# Nanobody recognition of the ClpS adapter from Roseibium

A surface that mixes hydrocarbon with charge poses a double problem for a binder: the nonpolar side chains must be covered closely, while any polar group deprived of water needs a new partner. The site studied here, on the ATP-dependent Clp protease adapter protein ClpS from Roseibium, was such a surface. Valine, leucine, proline and phenylalanine lay among amides, acids and bases, spread over strands, loops and helices.

Target sequence: MSDTNLKPRTKPRIKAERPKLYRVVLLNDDFTPREFVVMVLKGEFRLDSSQAEIVMLTAHQKGACVVSVYPKDVAETKADRAVAAAQKHGYPLQFTVEPEE

Starting nanobody (VHH, 122 residues): QVQLQESGGGLVQAGGSLRLSCAVSGSSLSIFTMGWYRQAPGKQREFVASITRKGKTNYRDSVKGRFTISRDNAKNTVYLQMNSLKPEDTAVYYCNARYLDRGGGLQVKRYWGQGTQVTVSS

Backbone model:
Amino acid sequence: MSDTNLKPRTKPRIKAERPKLYRVVLLNDDFTPREFVVMVLKGEFRLDSSQAEIVMLTAHQKGACVVSVYPKDVAETKADRAVAAAQKHGYPLQFTVEPEE
Amino acid sequence: QVQLQESGGGLVQAGGSLRLSCAVSGSSLSIFTMGWYRQAPGKQREFVASITRKGKTNYRDSVKGRFTISRDNAKNTVYLQMNSLKPEDTAVYYCNARYLDRGGGLQVKRYWGQGTQVTVSS
Repeated sequence: MSDTNLKPRTKPRIKAERPKLYRVVLLNDDFTPREFVVMVLKGEFRLDSSQAEIVMLTAHQKGACVVSVYPKDVAETKADRAVAAAQKHGYPLQFTVEPEE
Repeated sequence: QVQLQESGGGLVQAGGSLRLSCAVSGSSLSIFTMGWYRQAPGKQREFVASITRKGKTNYRDSVKGRFTISRDNAKNTVYLQMNSLKPEDTAVYYCNARYLDRGGGLQVKRYWGQGTQVTVSS
């Protein structure tokens, strides 16, 4: 048996009111201008300039980057609005929403 | 392993229609965001249309109302219906698939087809 104490993988908190969290993931597309990506990250996801730059550059290097984490409905709404803003400009910018581990 | 095969290109008169198909093999279509891109001689490859896993679509402005992207997960195929074609739509059209791979870290995998020629004569 390991020396570390095993904790339950899932355990309700006292109130059992922990919201399930979802991460918004930016997908790189090579066609959306970097300045537009940064503008969306700051405007919709409230990242500051340095955070937005890091996310944009990481997505450029690795193809994807986690933007932020929210309850499901909030994550989906923010991702949908970000995609809609890109659609207005004809850019293929995409975000996905997935459960945080 | 993942392969994309475009078909349906050809010569058509202005005002005509074509339907492009992109058959995906080596993986289920359902995990991809799919797109169509095009490249005319002497120009850079440009975005035409995309469709997410959930079916949300996006189009470049110059094709809105004329082109429709759709996906059929049961046939593992993505389509681009092109109506009211114009000579400026002449290009090689490429299918693109994007997949978020979590197995080796958070990375996007991208796949391109070989392209299909669309020629719109005046």

Residues are numbered sequentially along each chain, not by an antibody scheme. Nothing was measured in a laboratory, and every structure and effect described here came from computation.

At the outset, the nanobody's framework residues Tyr37 and Trp112 lay against target Phe31, and its Phe47 against target Gly90 and Pro92. Its CDR2 loop met target Gln87, while CDR3 reached target Val25, Leu27 and Glu98. Each round altered the baseline, meaning the best design up to that point, and was compared with it.

## Round 1: p.Arg98Leu and p.Leu106Val

Together, p.Arg98Leu and p.Leu106Val in CDR3 were predicted to weaken binding. Binder Arg98 had skirted target Asn28, Asp29, Pro92 and Gln94, and binder Leu106 had rested on target Val25. The variant could not be placed reliably on the target. Losing polarity at 98 or reach at 106 might have been responsible, and neither change was kept.

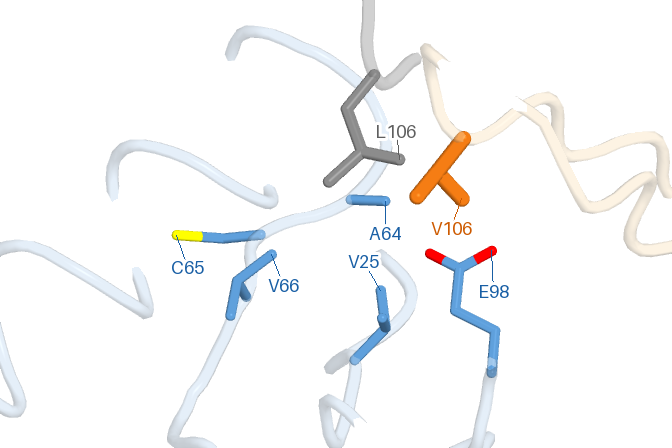
The p.Leu106Val change near target Val25, Ala64 and Cys65, with the old side chain gray, the new one orange and target residues blue. In every panel, a dashed line is a polar contact in that particular model; the discussion ignores those that don't recur across predictions.

## Round 2: p.Lys56Leu

The CDR2 change p.Lys56Leu underperformed in silico. Binder Lys56 had only grazed target Asp80 and Val83, yet leucine left the complex without a dependable pose. A hydrocarbon side chain may have been a poor neighbour for the aspartate's charge. Lysine stayed.

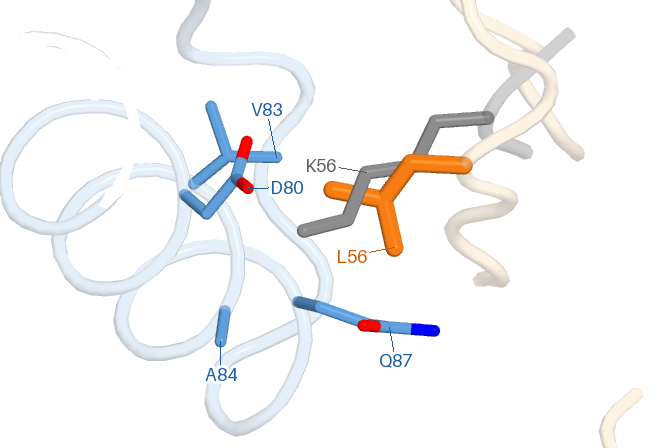
The p.Lys56Leu change beside target Asp80, Val83 and Gln87.

## Round 3: p.Ser50Trp

With p.Ser50Trp in CDR2, the modelled interaction got stronger. Serine had hardly reached target Gln94, whereas tryptophan packed against target Val83, Pro92 and Gln94 and hydrogen-bonded to the Pro92 backbone. The indole probably suited this spot because it offers both a broad nonpolar face and an NH donor.

Elsewhere, binder Asn58 and Arg98 gained hydrogen bonds to target Gln87 and Gln94, respectively. Binder Val108 lost contact with target Leu27, and binder Arg110 lost its bond to the target Asn28 backbone. Trp50 entered the baseline.

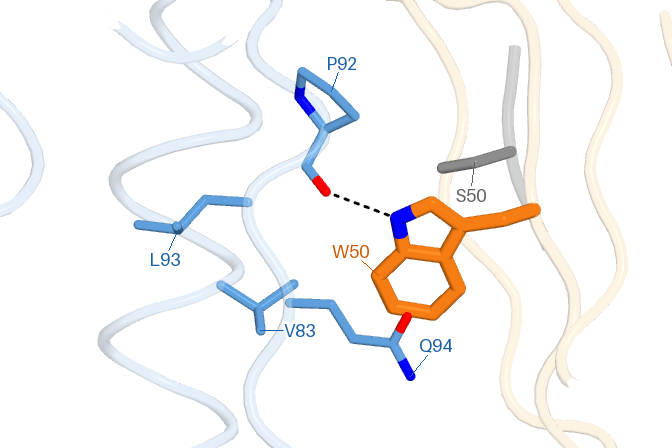
The p.Ser50Trp change with target Val83, Pro92 and Gln94.

## Round 4: p.Arg110Phe

The CDR3 change p.Arg110Phe was predicted to weaken binding. In the baseline, binder Arg110 formed a salt bridge with target Asp30, which a phenyl ring cannot do. No trustworthy arrangement emerged for the variant, suggesting that this acidic loop favored a polar partner. Arginine was retained.

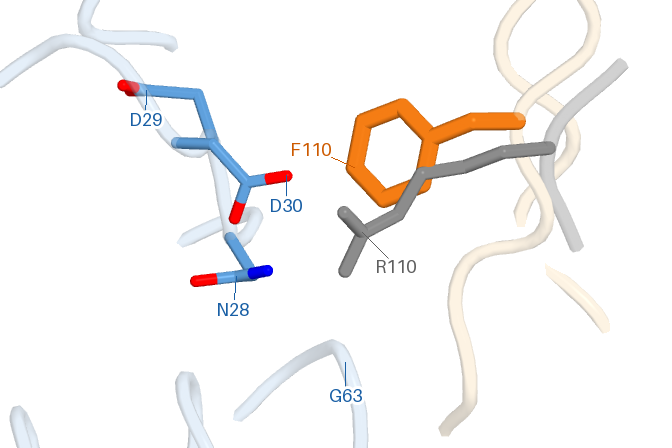
The p.Arg110Phe change near target Asn28, Asp29 and Asp30.

## Round 5: p.Asn58Leu

The modelled interaction became far weaker with p.Asn58Leu in CDR2. Binder Asn58 had both packed against and hydrogen-bonded to target Gln87, and the leucine variant had no reliable pose. Because the two side chains are similar in size, the missing amide was the likelier cause. The change was discarded.

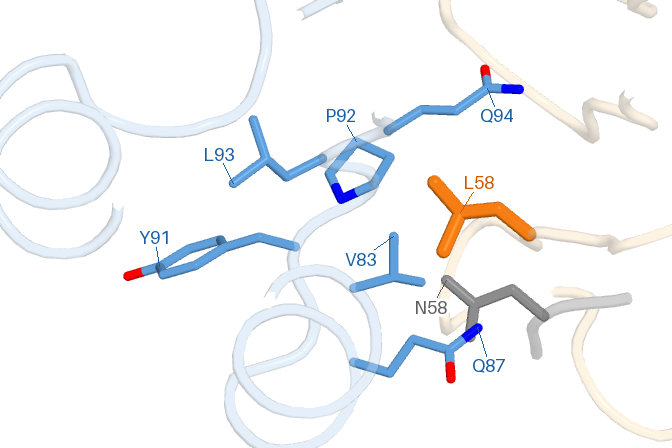
The p.Asn58Leu change among target Val83, Gln87 and Tyr91.

## Round 6: p.Arg98Gln

In CDR3, p.Arg98Gln left predicted binding about the same. Binder Arg98 had hydrogen-bonded to target Gln94 and the Asn28 backbone, while glutamine only brushed target Leu27 and Gln94. Binder Arg110, however, gave up its salt bridge with target Asp30 and bonded to the Asn28 backbone instead, which may have compensated. The baseline kept Arg98.

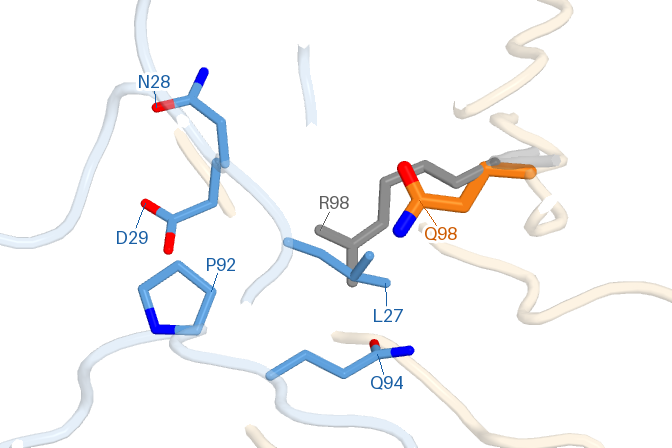
The p.Arg98Gln change near target Leu27, Asn28 and Gln94.

## Round 7: p.Lys56Gln

The CDR2 variant p.Lys56Gln performed on a par with the baseline in silico. Binder Lys56 by then formed a salt bridge with target Asp80, and glutamine made only glancing contact with that residue and target Val83. Set beside the earlier leucine result, this suggested that polarity mattered more here than charge. Lys56 remained.

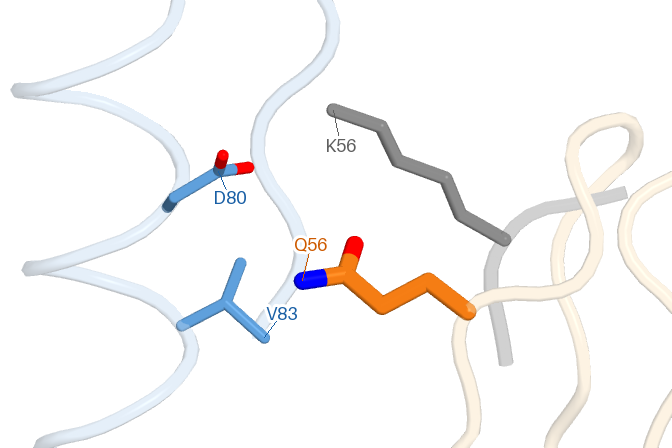
The p.Lys56Gln change beside target Asp80 and Val83.

## Round 8: p.Thr33Phe and p.Arg98Lys

Combining p.Thr33Phe in CDR1 with p.Arg98Lys in CDR3 was predicted to strengthen binding greatly. Binder Thr33 had hydrogen-bonded to target Gln94, whereas phenylalanine lay against target Leu27 and Thr96. Binder Lys98 kept arginine's bond to the target Asn28 backbone but not the one to Gln94.

Binder Arg53 also gained a salt bridge with target Glu98, and target Lys62 acquired packing from binder Gln107 and a backbone-to-backbone hydrogen bond with binder Val108. Covering nonpolar strand surface plausibly helped, although the two changes could not be credited separately. Both were carried forward.

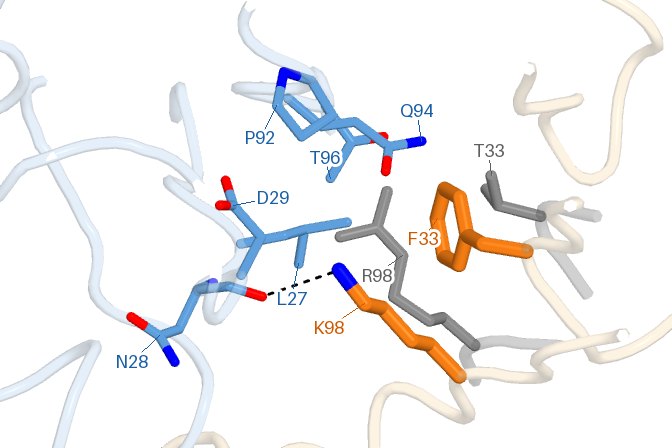
The p.Thr33Phe and p.Arg98Lys changes with target Leu27, Asn28, Gln94 and Thr96.

## Round 9: p.Phe33Ile and p.Leu106Ile

The pair p.Phe33Ile (CDR1) and p.Leu106Ile (CDR3) underperformed in silico. Binder Ile33 met target Gln94 instead of Leu27 and Thr96. Binder Ile106 still touched target Val25 but traded Ala64 and Cys65 for Val66. A new salt bridge between binder Lys54 and target Glu76 did not make up the difference. Both positions stayed hydrophobic, so shape was the probable issue, at either or both. The baseline stood.

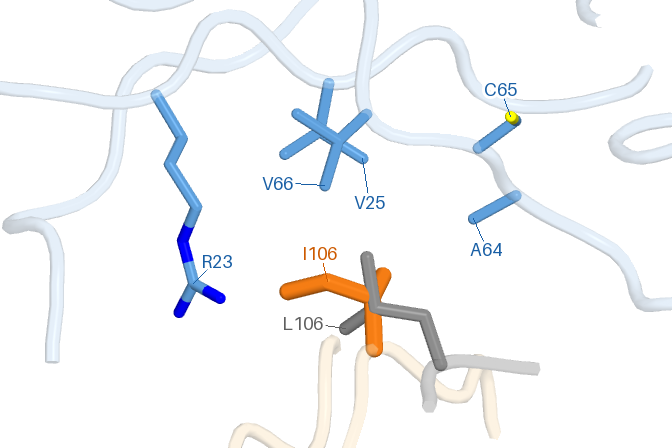
The p.Leu106Ile change with target Val25, Ala64, Cys65 and Val66.

## Round 10: p.Tyr59Ser

The modelled interaction was essentially unchanged by p.Tyr59Ser in CDR2. Tyrosine had scarcely met target Gln87, and serine made no persistent target contact, so the ring apparently contributed little. The change was not adopted.

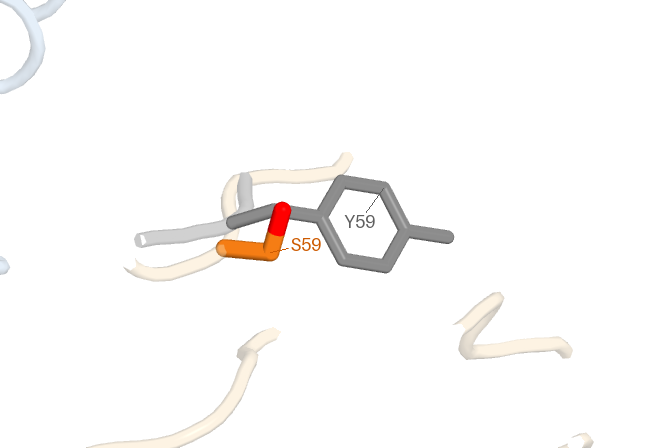
The p.Tyr59Ser change, with no target residue close enough to be drawn.

## Round 11: p.Lys98Ser

The CDR3 change p.Lys98Ser was predicted to weaken binding sharply. Binder Lys98 had hydrogen-bonded to the target Asn28 backbone, and with serine the complex could not be modelled with confidence. Since glutamine had been tolerated in an earlier baseline, serine's short reach seemed a better explanation than its lack of charge. Lysine was kept.

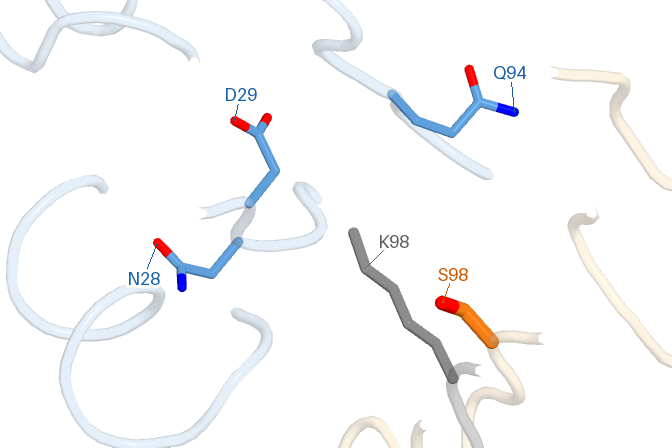
The p.Lys98Ser change near target Asn28, Asp29 and Gln94.

## Round 12: p.Tyr59Ile and p.Val108Ala

A design carrying p.Tyr59Ile (CDR2) and p.Val108Ala (CDR3) outperformed the baseline in silico. Where tyrosine had made marginal contact, binder Ile59 hydrogen-bonded to target Gln87 through its own backbone. Binder Ala108 preserved valine's backbone bond with target Lys62 and its packing on Gly63, while binder Arg53 lost its salt bridge with target Glu98. The main chain may have settled more favorably, but neither change was tested alone. Both joined the baseline.

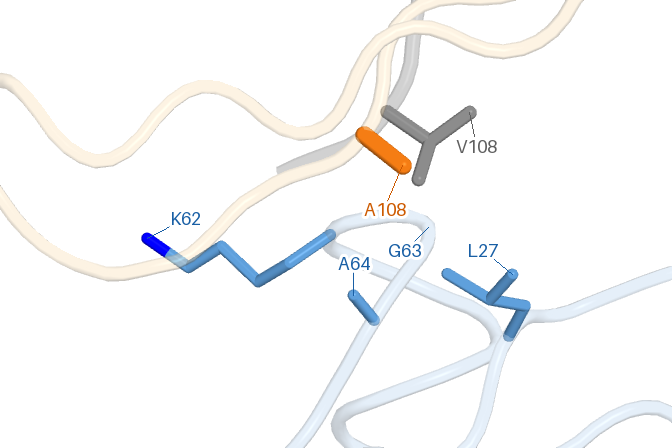
The p.Val108Ala change beside target Leu27, Lys62 and Gly63.

## Round 13: p.Leu100Lys

With p.Leu100Lys in CDR3, the modelled interaction got much weaker. Binder Leu100 had packed on target Val25. Lysine kept that contact, added target Leu27 and Ala64, and formed a salt bridge with target Glu98. Binder Leu106 also reached target Val66, and binder Arg102 escaped the like charge of target Arg23, although binder Gln107 left target Lys62.

These mostly favorable-looking contacts did not explain the result. One possibility was the cost of stripping water from a charge amid nonpolar residues. Leucine stayed.

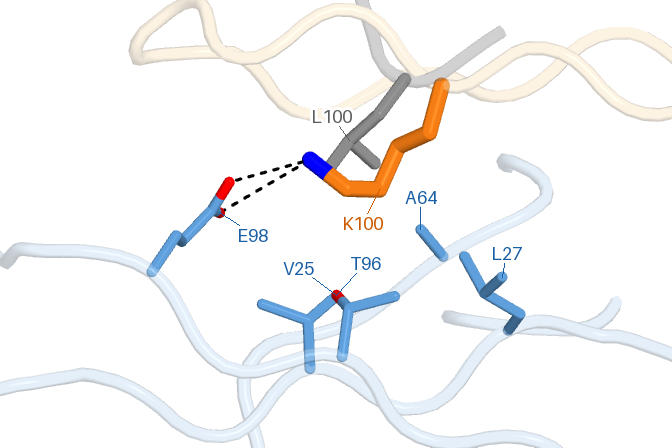
The p.Leu100Lys change among target Val25, Leu27, Ala64 and Glu98.

## Round 14: p.Phe33Leu

On its own, p.Phe33Leu in CDR1 was predicted to weaken binding. Like isoleucine before it, leucine touched target Gln94 and gave up phenylalanine's packing on target Leu27 and Thr96. This supported the inference that the ring's reach and flat shape counted, beyond hydrophobicity alone. Phe33 was retained.

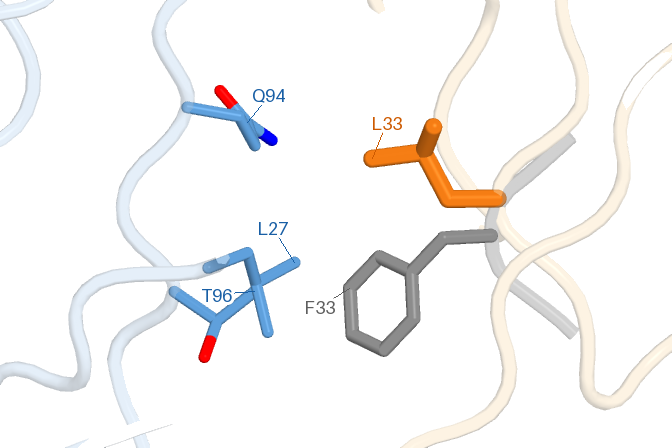
The p.Phe33Leu change with target Leu27, Gln94 and Thr96.

## Round 15: p.Ala108Trp

The CDR3 variant p.Ala108Trp underperformed by a wide margin in silico. Binder Ala108 had sat against target Gly63, its backbone bonded to that of target Lys62, and tryptophan yielded no credible pose. So close an approach of main chains probably left room for alanine or valine but not an indole. Alanine remained.

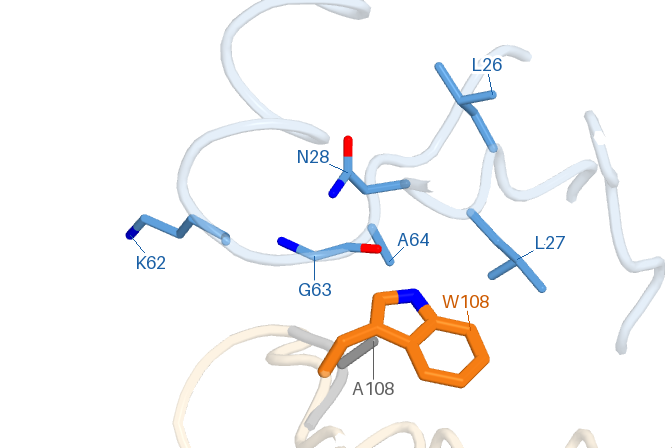
The p.Ala108Trp change near target Leu27, Lys62, Gly63 and Ala64.

## Round 16: p.Arg53Tyr and p.Gln107Trp

Introducing p.Arg53Tyr (CDR2) with p.Gln107Trp (CDR3) made no appreciable difference to predicted binding. Binder Tyr53 only skimmed target Thr96, as arginine had, and binder Trp107 packed on target Lys62, as glutamine had. Binder Phe47 gained contact with target Tyr91, and binder Arg60 a hydrogen bond to the target Gly90 backbone. The rings themselves found no new partners, and neither was kept.

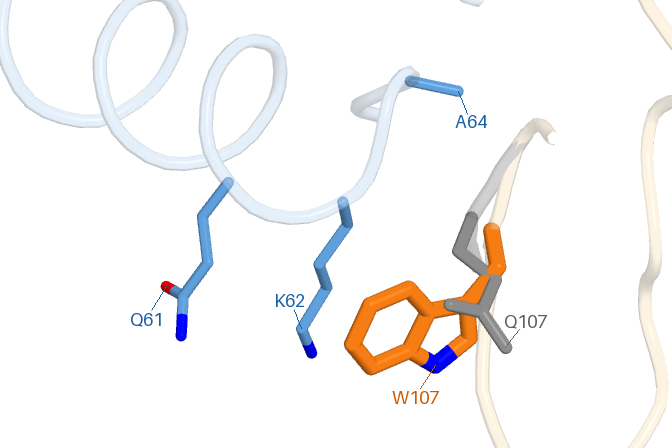
The p.Gln107Trp change beside target Gln61, Lys62 and Ala64.

## Round 17: p.Arg53Thr

The CDR2 change p.Arg53Thr was predicted to strengthen binding. Arginine had grazed target Thr96, and threonine had no lasting target contact, so any benefit was presumably indirect. Binder Arg102 gained packing on target Glu98. Binder Arg60 bonded to the target Gly90 backbone, though it had also done so in the previous round without a net gain. The contacts left the cause uncertain, and Thr53 was carried forward.

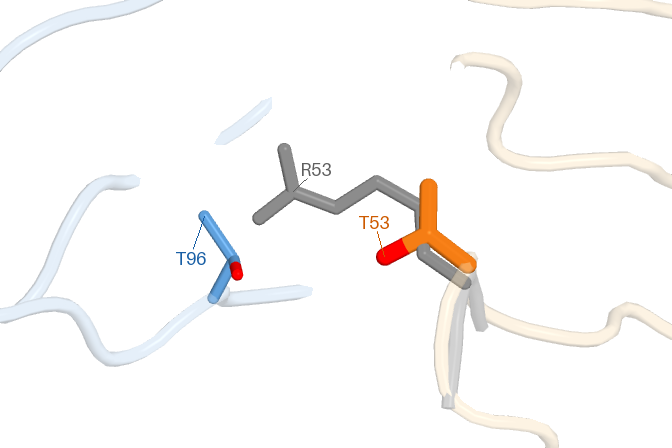
The p.Arg53Thr change near target Thr96.

## The resulting nanobody

The best design overall carried p.Thr33Phe, p.Ser50Trp, p.Arg53Thr, p.Tyr59Ile, p.Arg98Lys and p.Val108Ala. It far outperformed the starting nanobody in silico, and its interface was predicted with confidence.

Final sequence: QVQLQESGGGLVQAGGSLRLSCAVSGSSLSIFFMGWYRQAPGKQREFVAWITTKGKTNIRDSVKGRFTISRDNAKNTVYLQMNSLKPEDTAVYYCNAKYLDRGGGLQAKRYWGQGTQVTVSS

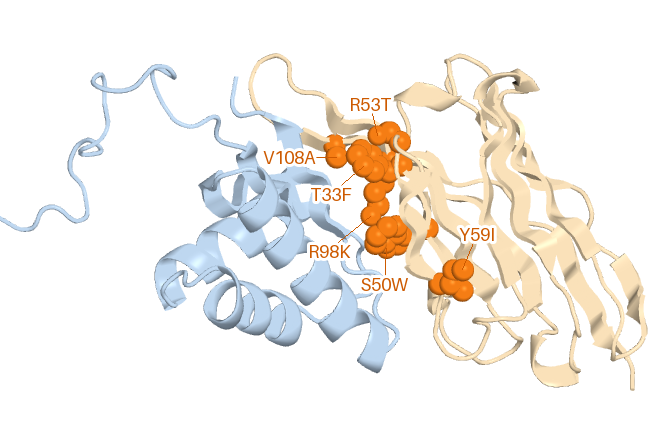
The whole final complex, with the target pale blue, the binder pale orange and side chains that differ from the start as orange spheres.

## What this site wanted from a binder

The predictions favored aromatic rings where they reached nonpolar surface: binder Trp50 on target Val83, Pro92 and Gln94, and binder Phe33 on target Leu27 and Thr96. Leucines at binder positions 100 and 106 covered target Val25. Framework Tyr37, Arg45, Phe47 and Trp112 packed around target Phe31 and Pro92, although they were never varied.

Polar parts of the target were best matched by an amide at binder position 58 for Gln87, a long polar side chain at 98 near Asn28, arginine at 110 for Asp30, and lysine or glutamine at 56 near Asp80. A small residue at binder position 108 suited the backbone pairing with target Lys62, and threonine was preferred to arginine at 53.

The predictions disfavored hydrophobic replacements at binder positions 56, 58 and 110, an aliphatic residue at 33, a short one at 98 and a bulky one at 108. They also argued against lysine at 100, even when it came with a salt bridge.